# Fitting a helical minibinder to an antibiotic biosynthesis monooxygenase

This site on an antibiotic biosynthesis monooxygenase from Pseudomonadota posed a problem of mixed chemistry. Prolines, aliphatic side chains and aromatic rings offered surface to bury, but they lay among acidic and basic groups that are costly to take out of water without a partner. All structures here were predicted, and the binding outcomes were computed from their interfaces rather than measured.

Target sequence: MSEQTARMSFISRMTVKSEKEAEFIRLAKALTEKVHAHEPDTLIYQFYRLREPHRFAVVESFTSEQAEHEHQNTEHFKALAPGLVDCLDGPYVREYLDPLEP

Starting binder, 66 residues: SRELRRLEERLRRLQQEYAREWERYERRKRSGGGRSKKEEKEEAQQILPLFNEYNRVLYRLERAAR

A model of the two together, with the target as the first chain:
């Protein structure tokens, strides 16, 4: 059954306020841990430091658009994501990705 | 097509609303100081749905353009 077959993948790039970088990293690690433990339909969930100071990215991949929706509705996302937003120095920028392999 | 124009119009409106709400959020942070962690969480909770809605519309637009 492939009715929800379109994998949803993206990278989000962001700038973090310098004085909140430690808090951002702490929250990002906490959220990542919960995602890996509780979300079998979240295939990739990884934060990265970028080359520019205070710049970060997160790469996310879900089995479907519905799986991404459910990720946003988890209790751990609701508990941790607002703190991550509070650390940002401006809105993040998202780019959707397509796999090279079907 | 009509759907593409509708999605583009909605994305533009969301971007404008998002920019205004982000500016308000940042202005409060600069002028206030002294915000508790609870207040910071509550303010971020108000802006997070706008991020989510913007990205949902962006995703639809990119798929419709293919």
């Amino acid at each position: 059954m492939s009715e929800q077959t379109a994998r949803m993948s993206f990278i989000s790039r962001m700038t973090v306020k310098s004085e909140k970088e430690a808090e951002f990293i702490r929250l990002a690690k906490a959220l990542t841990e919960k995602v890996h433990a509780h979300e079998p339909d979240t295939l990739i969930y990884q934060f990265y430091r970028l080359r520019e100071p205070h710049r970060f990215a997160v790469v996310e991949s879900f089995t479907s658009e519905q799986a991404e929706h459910e990720h946003q509705n988890t209790e751990h996302f609701k508990a941790l994501a607002p703190g991550l937003v509070d650390c940002l120095d401006g809105p993040y920028v998202r780019e959707y990705l397509d796999p090279l392999e079907p | 097509s009509r759907e593409l124009r509708r999605l583009e119009e909605r994305l533009r409106r969301l971007q404008q609303e998002y920019a205004r709400e982000w500016e308000r959020y940042e202005r409060r942070k600069r002028s206030g100081g002294g915000r508790s962690k609870k207040e910071e969480k509550e303010e971020a909770q108000q802006i997070l749905p706008l991020f989510n809605e913007y990205n949902r519309v962006l995703y639809r637009l990119e798929r419709a353009a293919r």

The binder's first helix met the target around D86 and the L88 to P91 loop. Its second helix ran across the target's helical surface, past P82 and Q72, to the strand bearing R94 and Y96. Each step edited the incumbent, the best binder so far, and edits were carried forward only when the prediction improved.

## Along the target's loop and helical face

The first step combined E40Y and N55F in the second helix. Binder E40 sat near the like charge of target D86, while N55 hydrogen-bonded to target Y92, lay against R94 and made a backbone hydrogen bond with Y96. Carrying both edits, the binder was predicted to attach about as firmly as before. Y40 only grazed target D86, and F55 replaced the Y92 hydrogen bond with packing. Any relief of repulsion may have been offset by that exchange or by packing lost at binder F51 and E62.

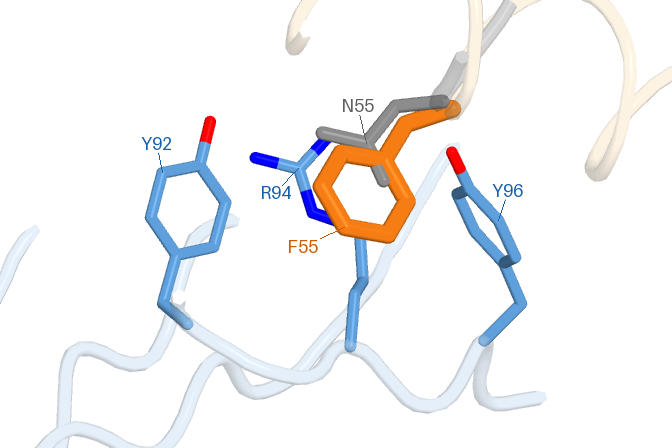
Binder N55F beside target Y92, R94 and Y96, with the old side chain gray, the new one orange and target residues blue. In every panel, a dashed line is a polar contact in that particular model; only those that persist from model to model count as bonds in the text.

Next came W22F and N52L. Binder W22, in the first helix, covered target L88, G90 and P91, and N52, in the second, hydrogen-bonded to target Q72. The computed binding call was essentially unchanged. The smaller F22 lost target P91, while L52 gave up the hydrogen bond but packed against target Q72 and F77, so a loss and a gain may have cancelled.

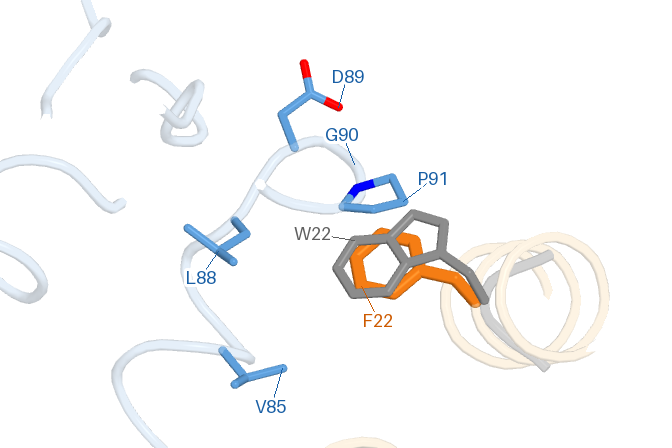
Binder W22F with target V85 and the L88 to P91 loop.

N52I was then made alone, again removing the amide that bonded to target Q72. With it introduced, the predicted verdict was improvement, and this became the incumbent. I52 lay against both Q72 and F77 of the target. Nonpolar contact with the phenyl ring was apparently worth more than a hydrogen bond for which water could compete.

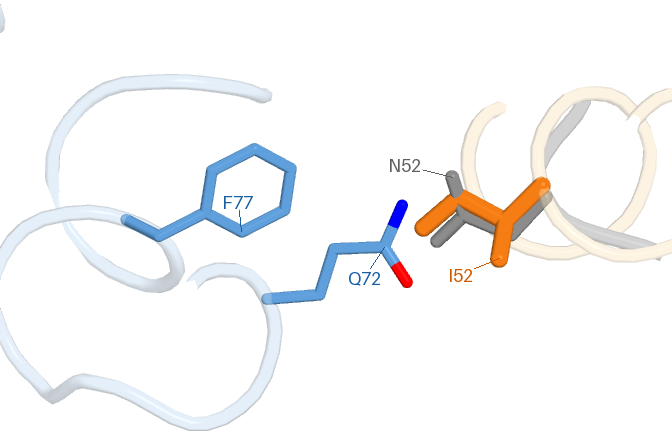
Binder N52I with target Q72 and F77.

## The aromatic contacts at the loop and the strands

W22L and R66Q changed the indole over target L88, G90 and P91, along with the binder's terminal arginine, which had no steady partner in this incumbent. The predicted outcome was a large loss of affinity. The binder could not be placed reliably, leaving no new contacts to read. Loss of the broad ring seemed the likelier cause, since a flat face can settle closely against a glycine-containing loop.

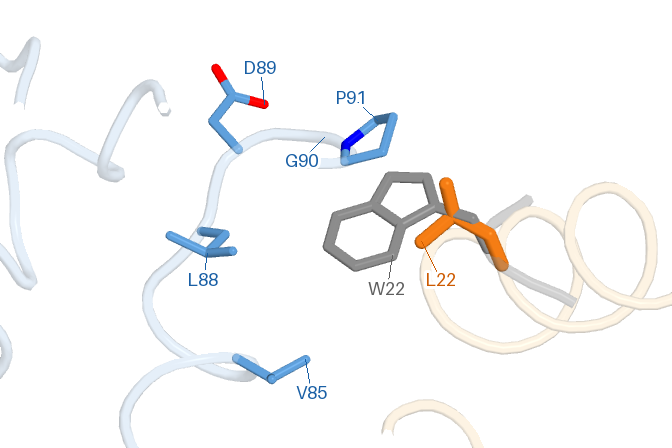
Binder W22L with target V85, L88, D89, G90 and P91.

Y59M and R60W altered neighbours near the end of the second helix. Y59 had rested against target M8, E65 and Y96, and R60 had formed a salt bridge with that same E65. With this pair, the binder was expected to attach far less firmly. No dependable arrangement of the complex emerged. An aromatic contact and a charge pair had gone together, and their shares could not be separated.

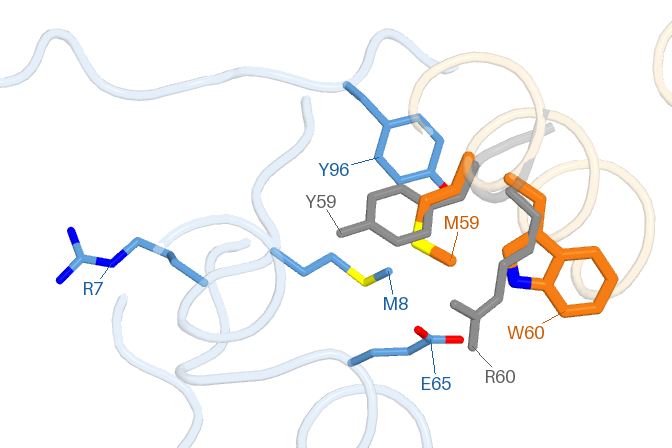
Binder Y59M and R60W with target R7, M8, E65 and Y96.

Q45M and Y59N replaced a glutamine lying on target P82 and the tyrosine spanning target M8, E65 and Y96. Modelled binding was weakened relative to the incumbent. M45 still touched P82, but N59 reached only Y96, and binder W22, A44 and F51 also lost packing. Asparagine was probably too small to bridge the surface that the ring had covered.

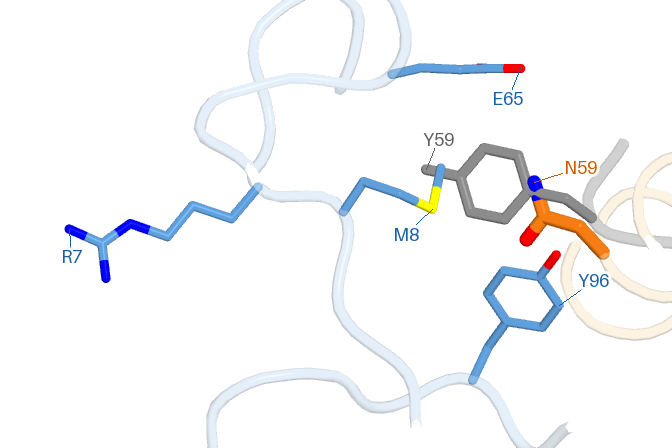
Binder Y59N with target R7, M8, E65 and Y96.

## Around target P82 and the charged rim

E40Q neutralized a binder glutamate that, in this incumbent, paired with target K20 while sitting near target D86. The computed verdict was no real change. Q40 made only glancing contact with either, suggesting that an attraction and a repulsion of similar weight had been removed together.

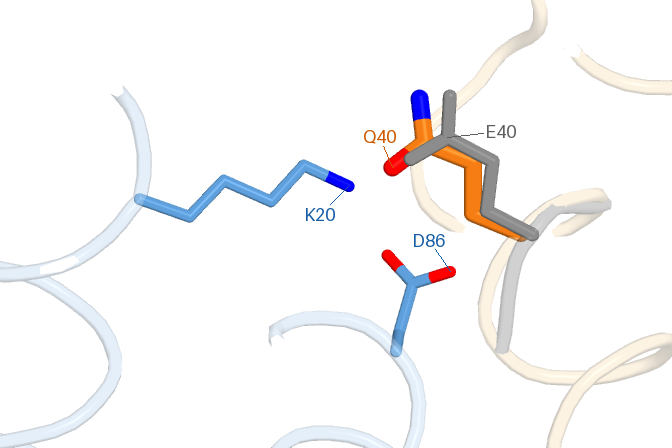
Binder E40Q with target K20 and D86.

K41R kept the positive charge of a binder side chain that leaned on target P82. The prediction was for about the same affinity. R41 only brushed the proline, so the lysine's packing had probably contributed little.

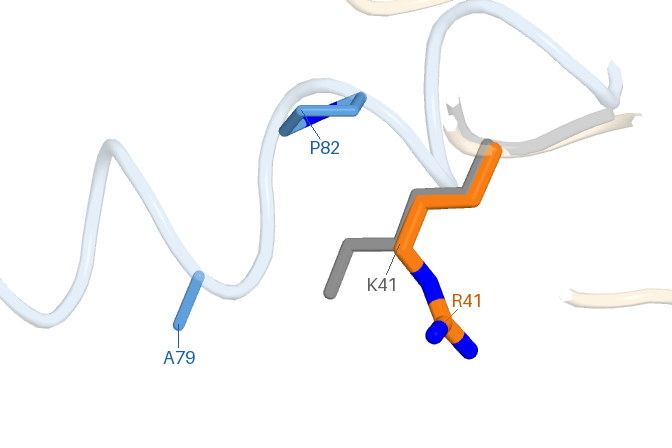
Binder K41R with target A79 and P82.

L48V shortened the binder leucine seated among target F77, A81 and P82. Carrying the valine, the binder was predicted to hold less firmly. V48 kept P82 and picked up V85 but lost F77 and A81, while binder A44 came away from target V85. In this background, the shorter side chain seemed to cover the nonpolar patch less well.

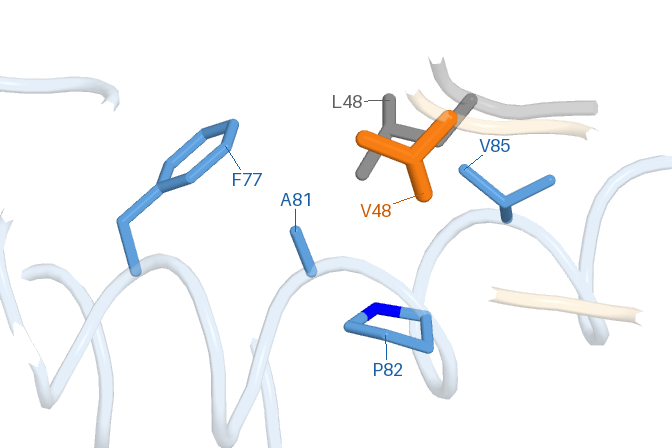
Binder L48V with target F77, A81, P82 and V85.

I52A and R66E trimmed the isoleucine against target Q72 and F77 and reversed the charge of the binder's unpartnered terminal side chain. The computed call was weaker binding. A52 scarcely reached Q72, E66 found no steady partner, and binder L48 lost target F77 as well. This fitted the idea that nonpolar bulk at position 52 helped the helix engage that ring.

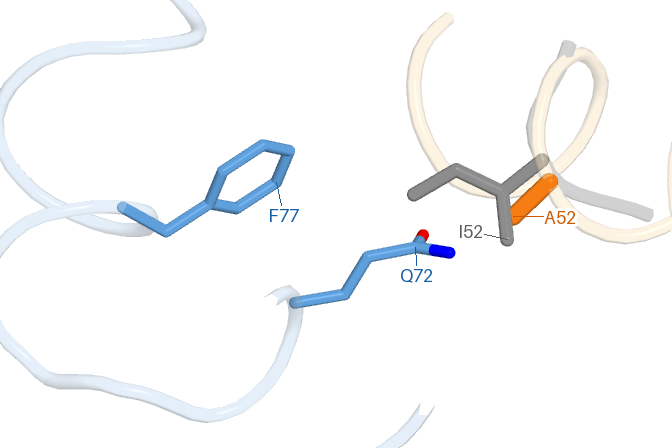
Binder I52A with target Q72 and F77.

E26L and F51H made one change in each helix. Binder E26 had formed a salt bridge with target K17, and F51 had packed against target P91 and Y92. With both introduced, the predicted verdict was impairment. L26 merely skimmed target D89, and H51 retained only Y92. The lost charge pair, the smaller and more polar ring, or both could have been responsible.

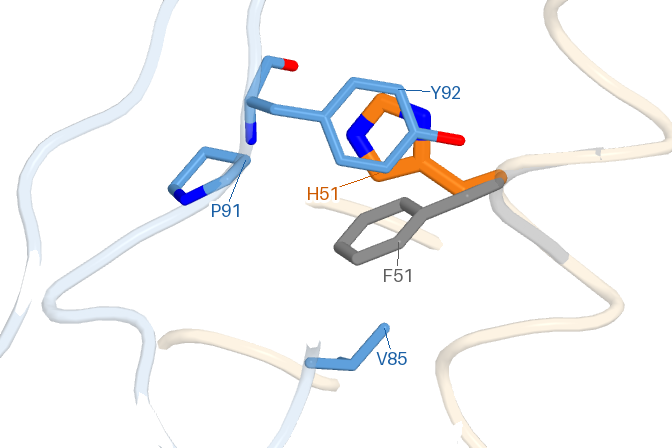
Binder F51H with target V85, P91 and Y92.

## The second helix, from target P82 to Y96

K41R, Q45E, L48V and E62H arrived together. Binder K41 and Q45 had touched target P82, L48 had covered F77, A81 and P82, and E62 had only just reached target Y96. The predicted outcome was a gain of affinity, and all four edits entered the incumbent.

H62 packed against target Y96 and hydrogen-bonded to D98. V48 touched target F77 and P82, E45 stayed on P82, and R41 grazed it. Elsewhere, binder Y25 and L58 gained packing on target D86 and R94 respectively, and binder R63 paired with target E3, although A44 lost target V85. Histidine was a plausible contributor, being a better neighbour for an aspartate than glutamate is, but no step isolated it. Since K41R alone had been neutral and L48V alone unfavourable, the accompanying edits seemed to matter.

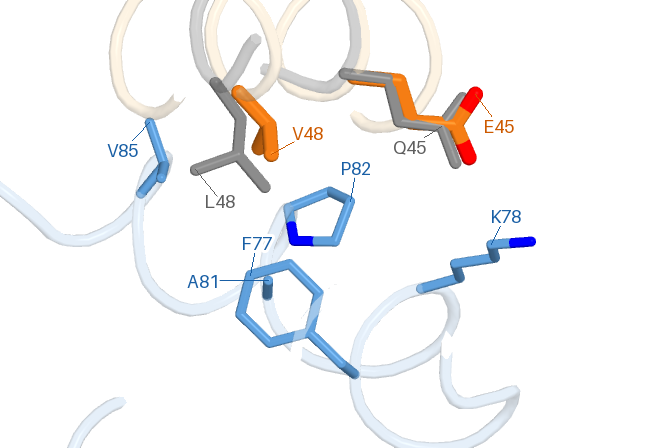
Binder L48V and Q45E with target F77, K78, A81, P82 and V85.

The next set was E26Q, R41E, L58A and Y59Q. Binder E26 had paired with target K17, R41 had brushed P82, L58 had covered R94 and Y96, and Y59 had spanned M8, E65 and Y96. So edited, the binder was expected to attach much less firmly. Its position on the target was too uncertain to assign contacts. Stripping the packing from the strands was a reasonable suspect, though the charge changes could also have hurt.

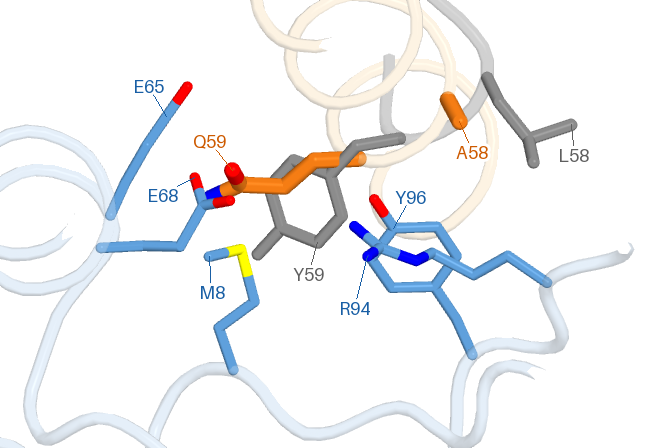
Binder Y59Q and L58A with target M8, E65, E68, R94 and Y96.

W22L, R41M, R56I and Y59W followed. Binder W22 now lay on target V85, L88 and G90, and R41 was at the edge of P82. Binder R56 touched target H69 and hydrogen-bonded to Q72, while Y59 held its place on M8, E65 and Y96. The modelled call was weaker binding than the incumbent's.

W59 kept the tyrosine's partners and added a hydrogen bond to target E65, and M41 packed against target P82 and D86. However, L22 retained only target G90, I56 had no steady contact, and binder K29 and R63 lost polar interactions. The losses at 22 and 56 probably outweighed any gains, leaving the value of tryptophan at 59 unsettled.

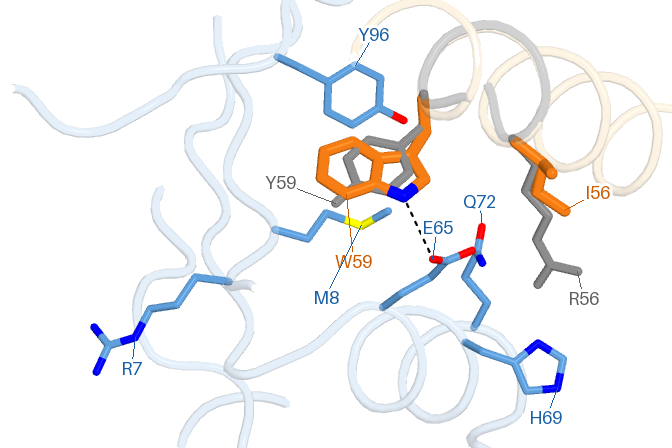
Binder Y59W and R56I with target M8, E65, H69, Q72 and Y96.

A44L enlarged a binder alanine whose methyl group touched target P82. The computed verdict was improvement, and the leucine joined the incumbent. L44 reached both P82 and D86, probably filling space that alanine had left open. The surroundings shifted too: binder R41 gained a hydrogen bond to the backbone of target A79, K29 lost its bond to the backbone of target D86, and V48 left target F77. Binder E26 replaced E40 as the acid close to D86.

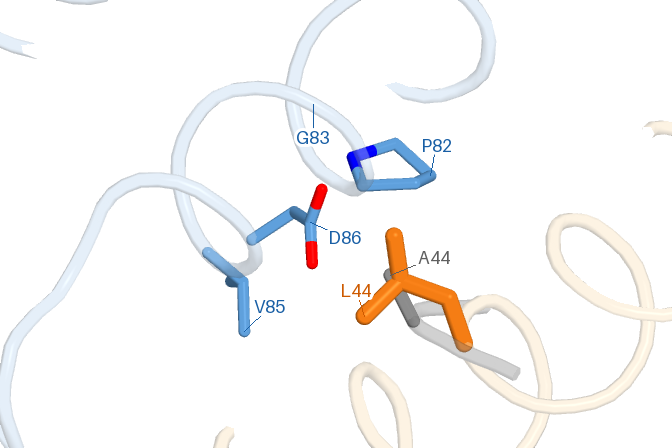
Binder A44L with target P82, G83, V85 and D86.

## The binder's C-terminal stretch and its neighbours

R56S and R66L removed two binder arginines. R56 had lain on target H69 and bonded to Q72, and R66 by now packed against target D98 in a salt bridge. The predicted outcome was a loss of affinity. S56 made no lasting contact, and L66 hardly met D98. Serine presumably lacked the reach and leucine the charge, though either edit might have dominated.

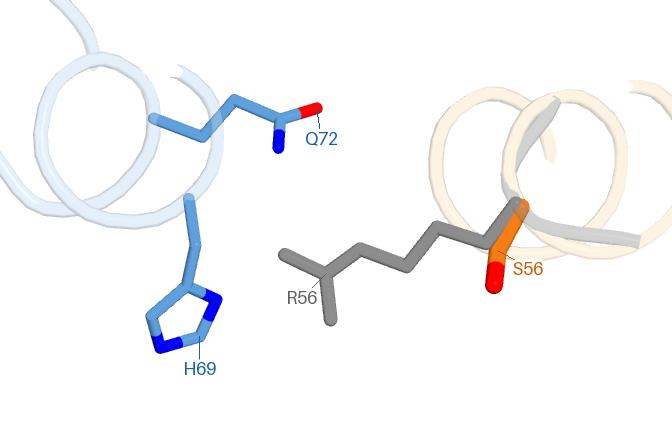
Binder R56S with target H69 and Q72.

P49A and R63N replaced a proline within the second helix, which had no steady target contact, and an arginine then paired with target E65. Carrying them, the binder was predicted to attach more firmly, and both were kept. Neither new residue engaged the target, so their own contacts did not explain the gain. Binder V48, however, picked up target F77 and A81, while E45 left target P82 and E40 again neared D86. Alanine restores a backbone NH that proline lacks, and a more regular helix may have seated the valine better, but P49A was never tested alone.

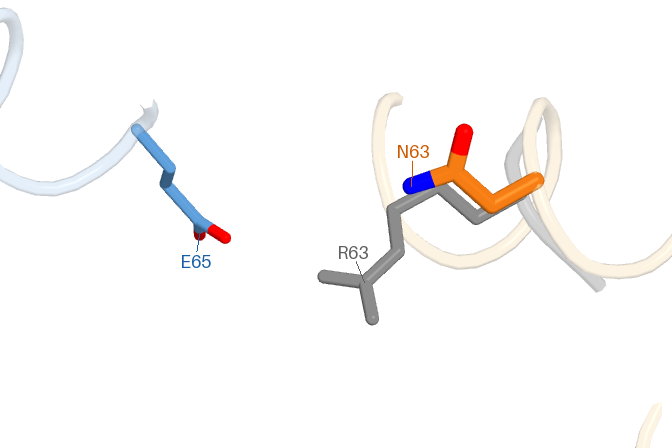
Binder R63N with target E65.

R66Q, on its own, took the charge from the terminal side chain paired with target D98. The computed binding call was about level with the incumbent, which kept its arginine. Q66 hydrogen-bonded to D98, apparently an adequate substitute for the salt bridge.

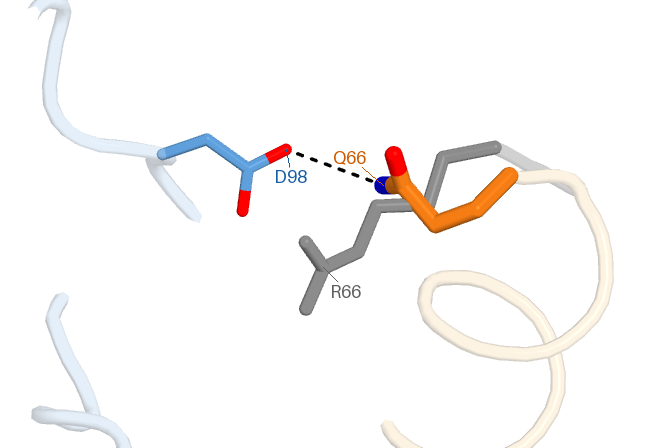
Binder R66Q with target D98.

K29H, L44K, N55Y and Y59M were applied together. Binder K29 had paired with target D86 near the like charges of K17 and K20, and L44 had covered P82 and D86. Binder N55 had engaged target Y92, R94 and Y96, and Y59 had lain across M8, E65 and Y96. With these introduced, the predicted verdict was severe impairment. No trustworthy placement remained to inspect. Methionine at 59 had also featured in an earlier large loss, but any of the four edits could have contributed.

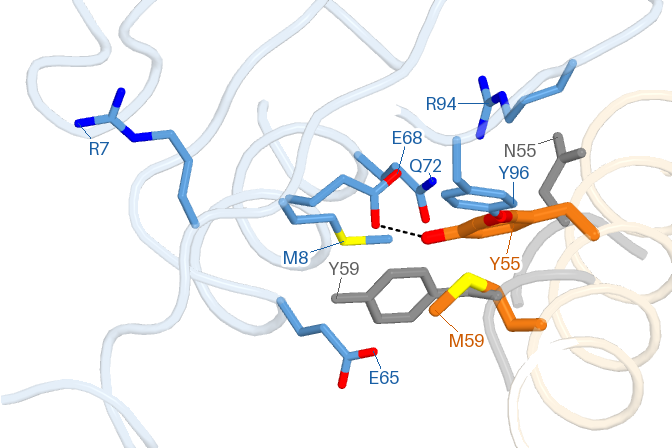
Binder N55Y and Y59M with target M8, E65, Q72, R94 and Y96.

## The interface as a whole

The best design was the incumbent established by P49A and R63N. It carried K41R, A44L, Q45E, L48V, P49A, N52I, E62H and R63N, had a confidently modelled interface, and was predicted to bind far better than the starting binder.

Final sequence: SRELRRLEERLRRLQQEYAREWERYERRKRSGGGRSKKEEREELEQIVALFIEYNRVLYRLHNAAR

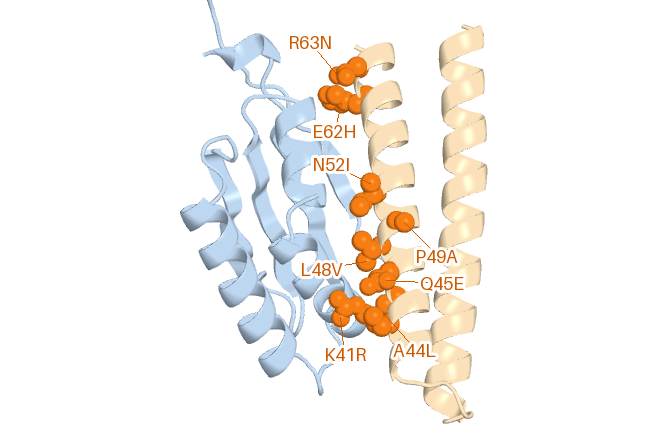
The final complex, with the target pale blue, the binder pale orange and side chains that differ from the start as orange spheres.

The predictions favoured large aromatic side chains toward both ends of the interface: binder W22 over target V85, L88 and G90, and binder Y59 across target M8, E65 and Y96. Between them, they favoured aliphatic bulk on the target's helical face. The clearest evidence came from isolated edits, which put I52 against target Q72 and F77 and L44 against target P82 and D86. Binder V48, F51 and L58 completed the nonpolar surface, although valine at 48 was accepted only in combination, as was a second helix free of proline.

Around that surface, the preferred models gave the target's polar groups partners. Binder Y25 and K29 met target D86, E26 met K17, N55 met Y92, R56 met Q72, R60 met E65, and H62 met D98. Binder positions 40, 41 and 66 tolerated conservative polar substitutions. The things to avoid were nonaromatic residues at 22 or 59, very short side chains at 52, and loss of the arginine at 56. Each was tested only alongside other edits, but every design containing one was predicted to bind less well.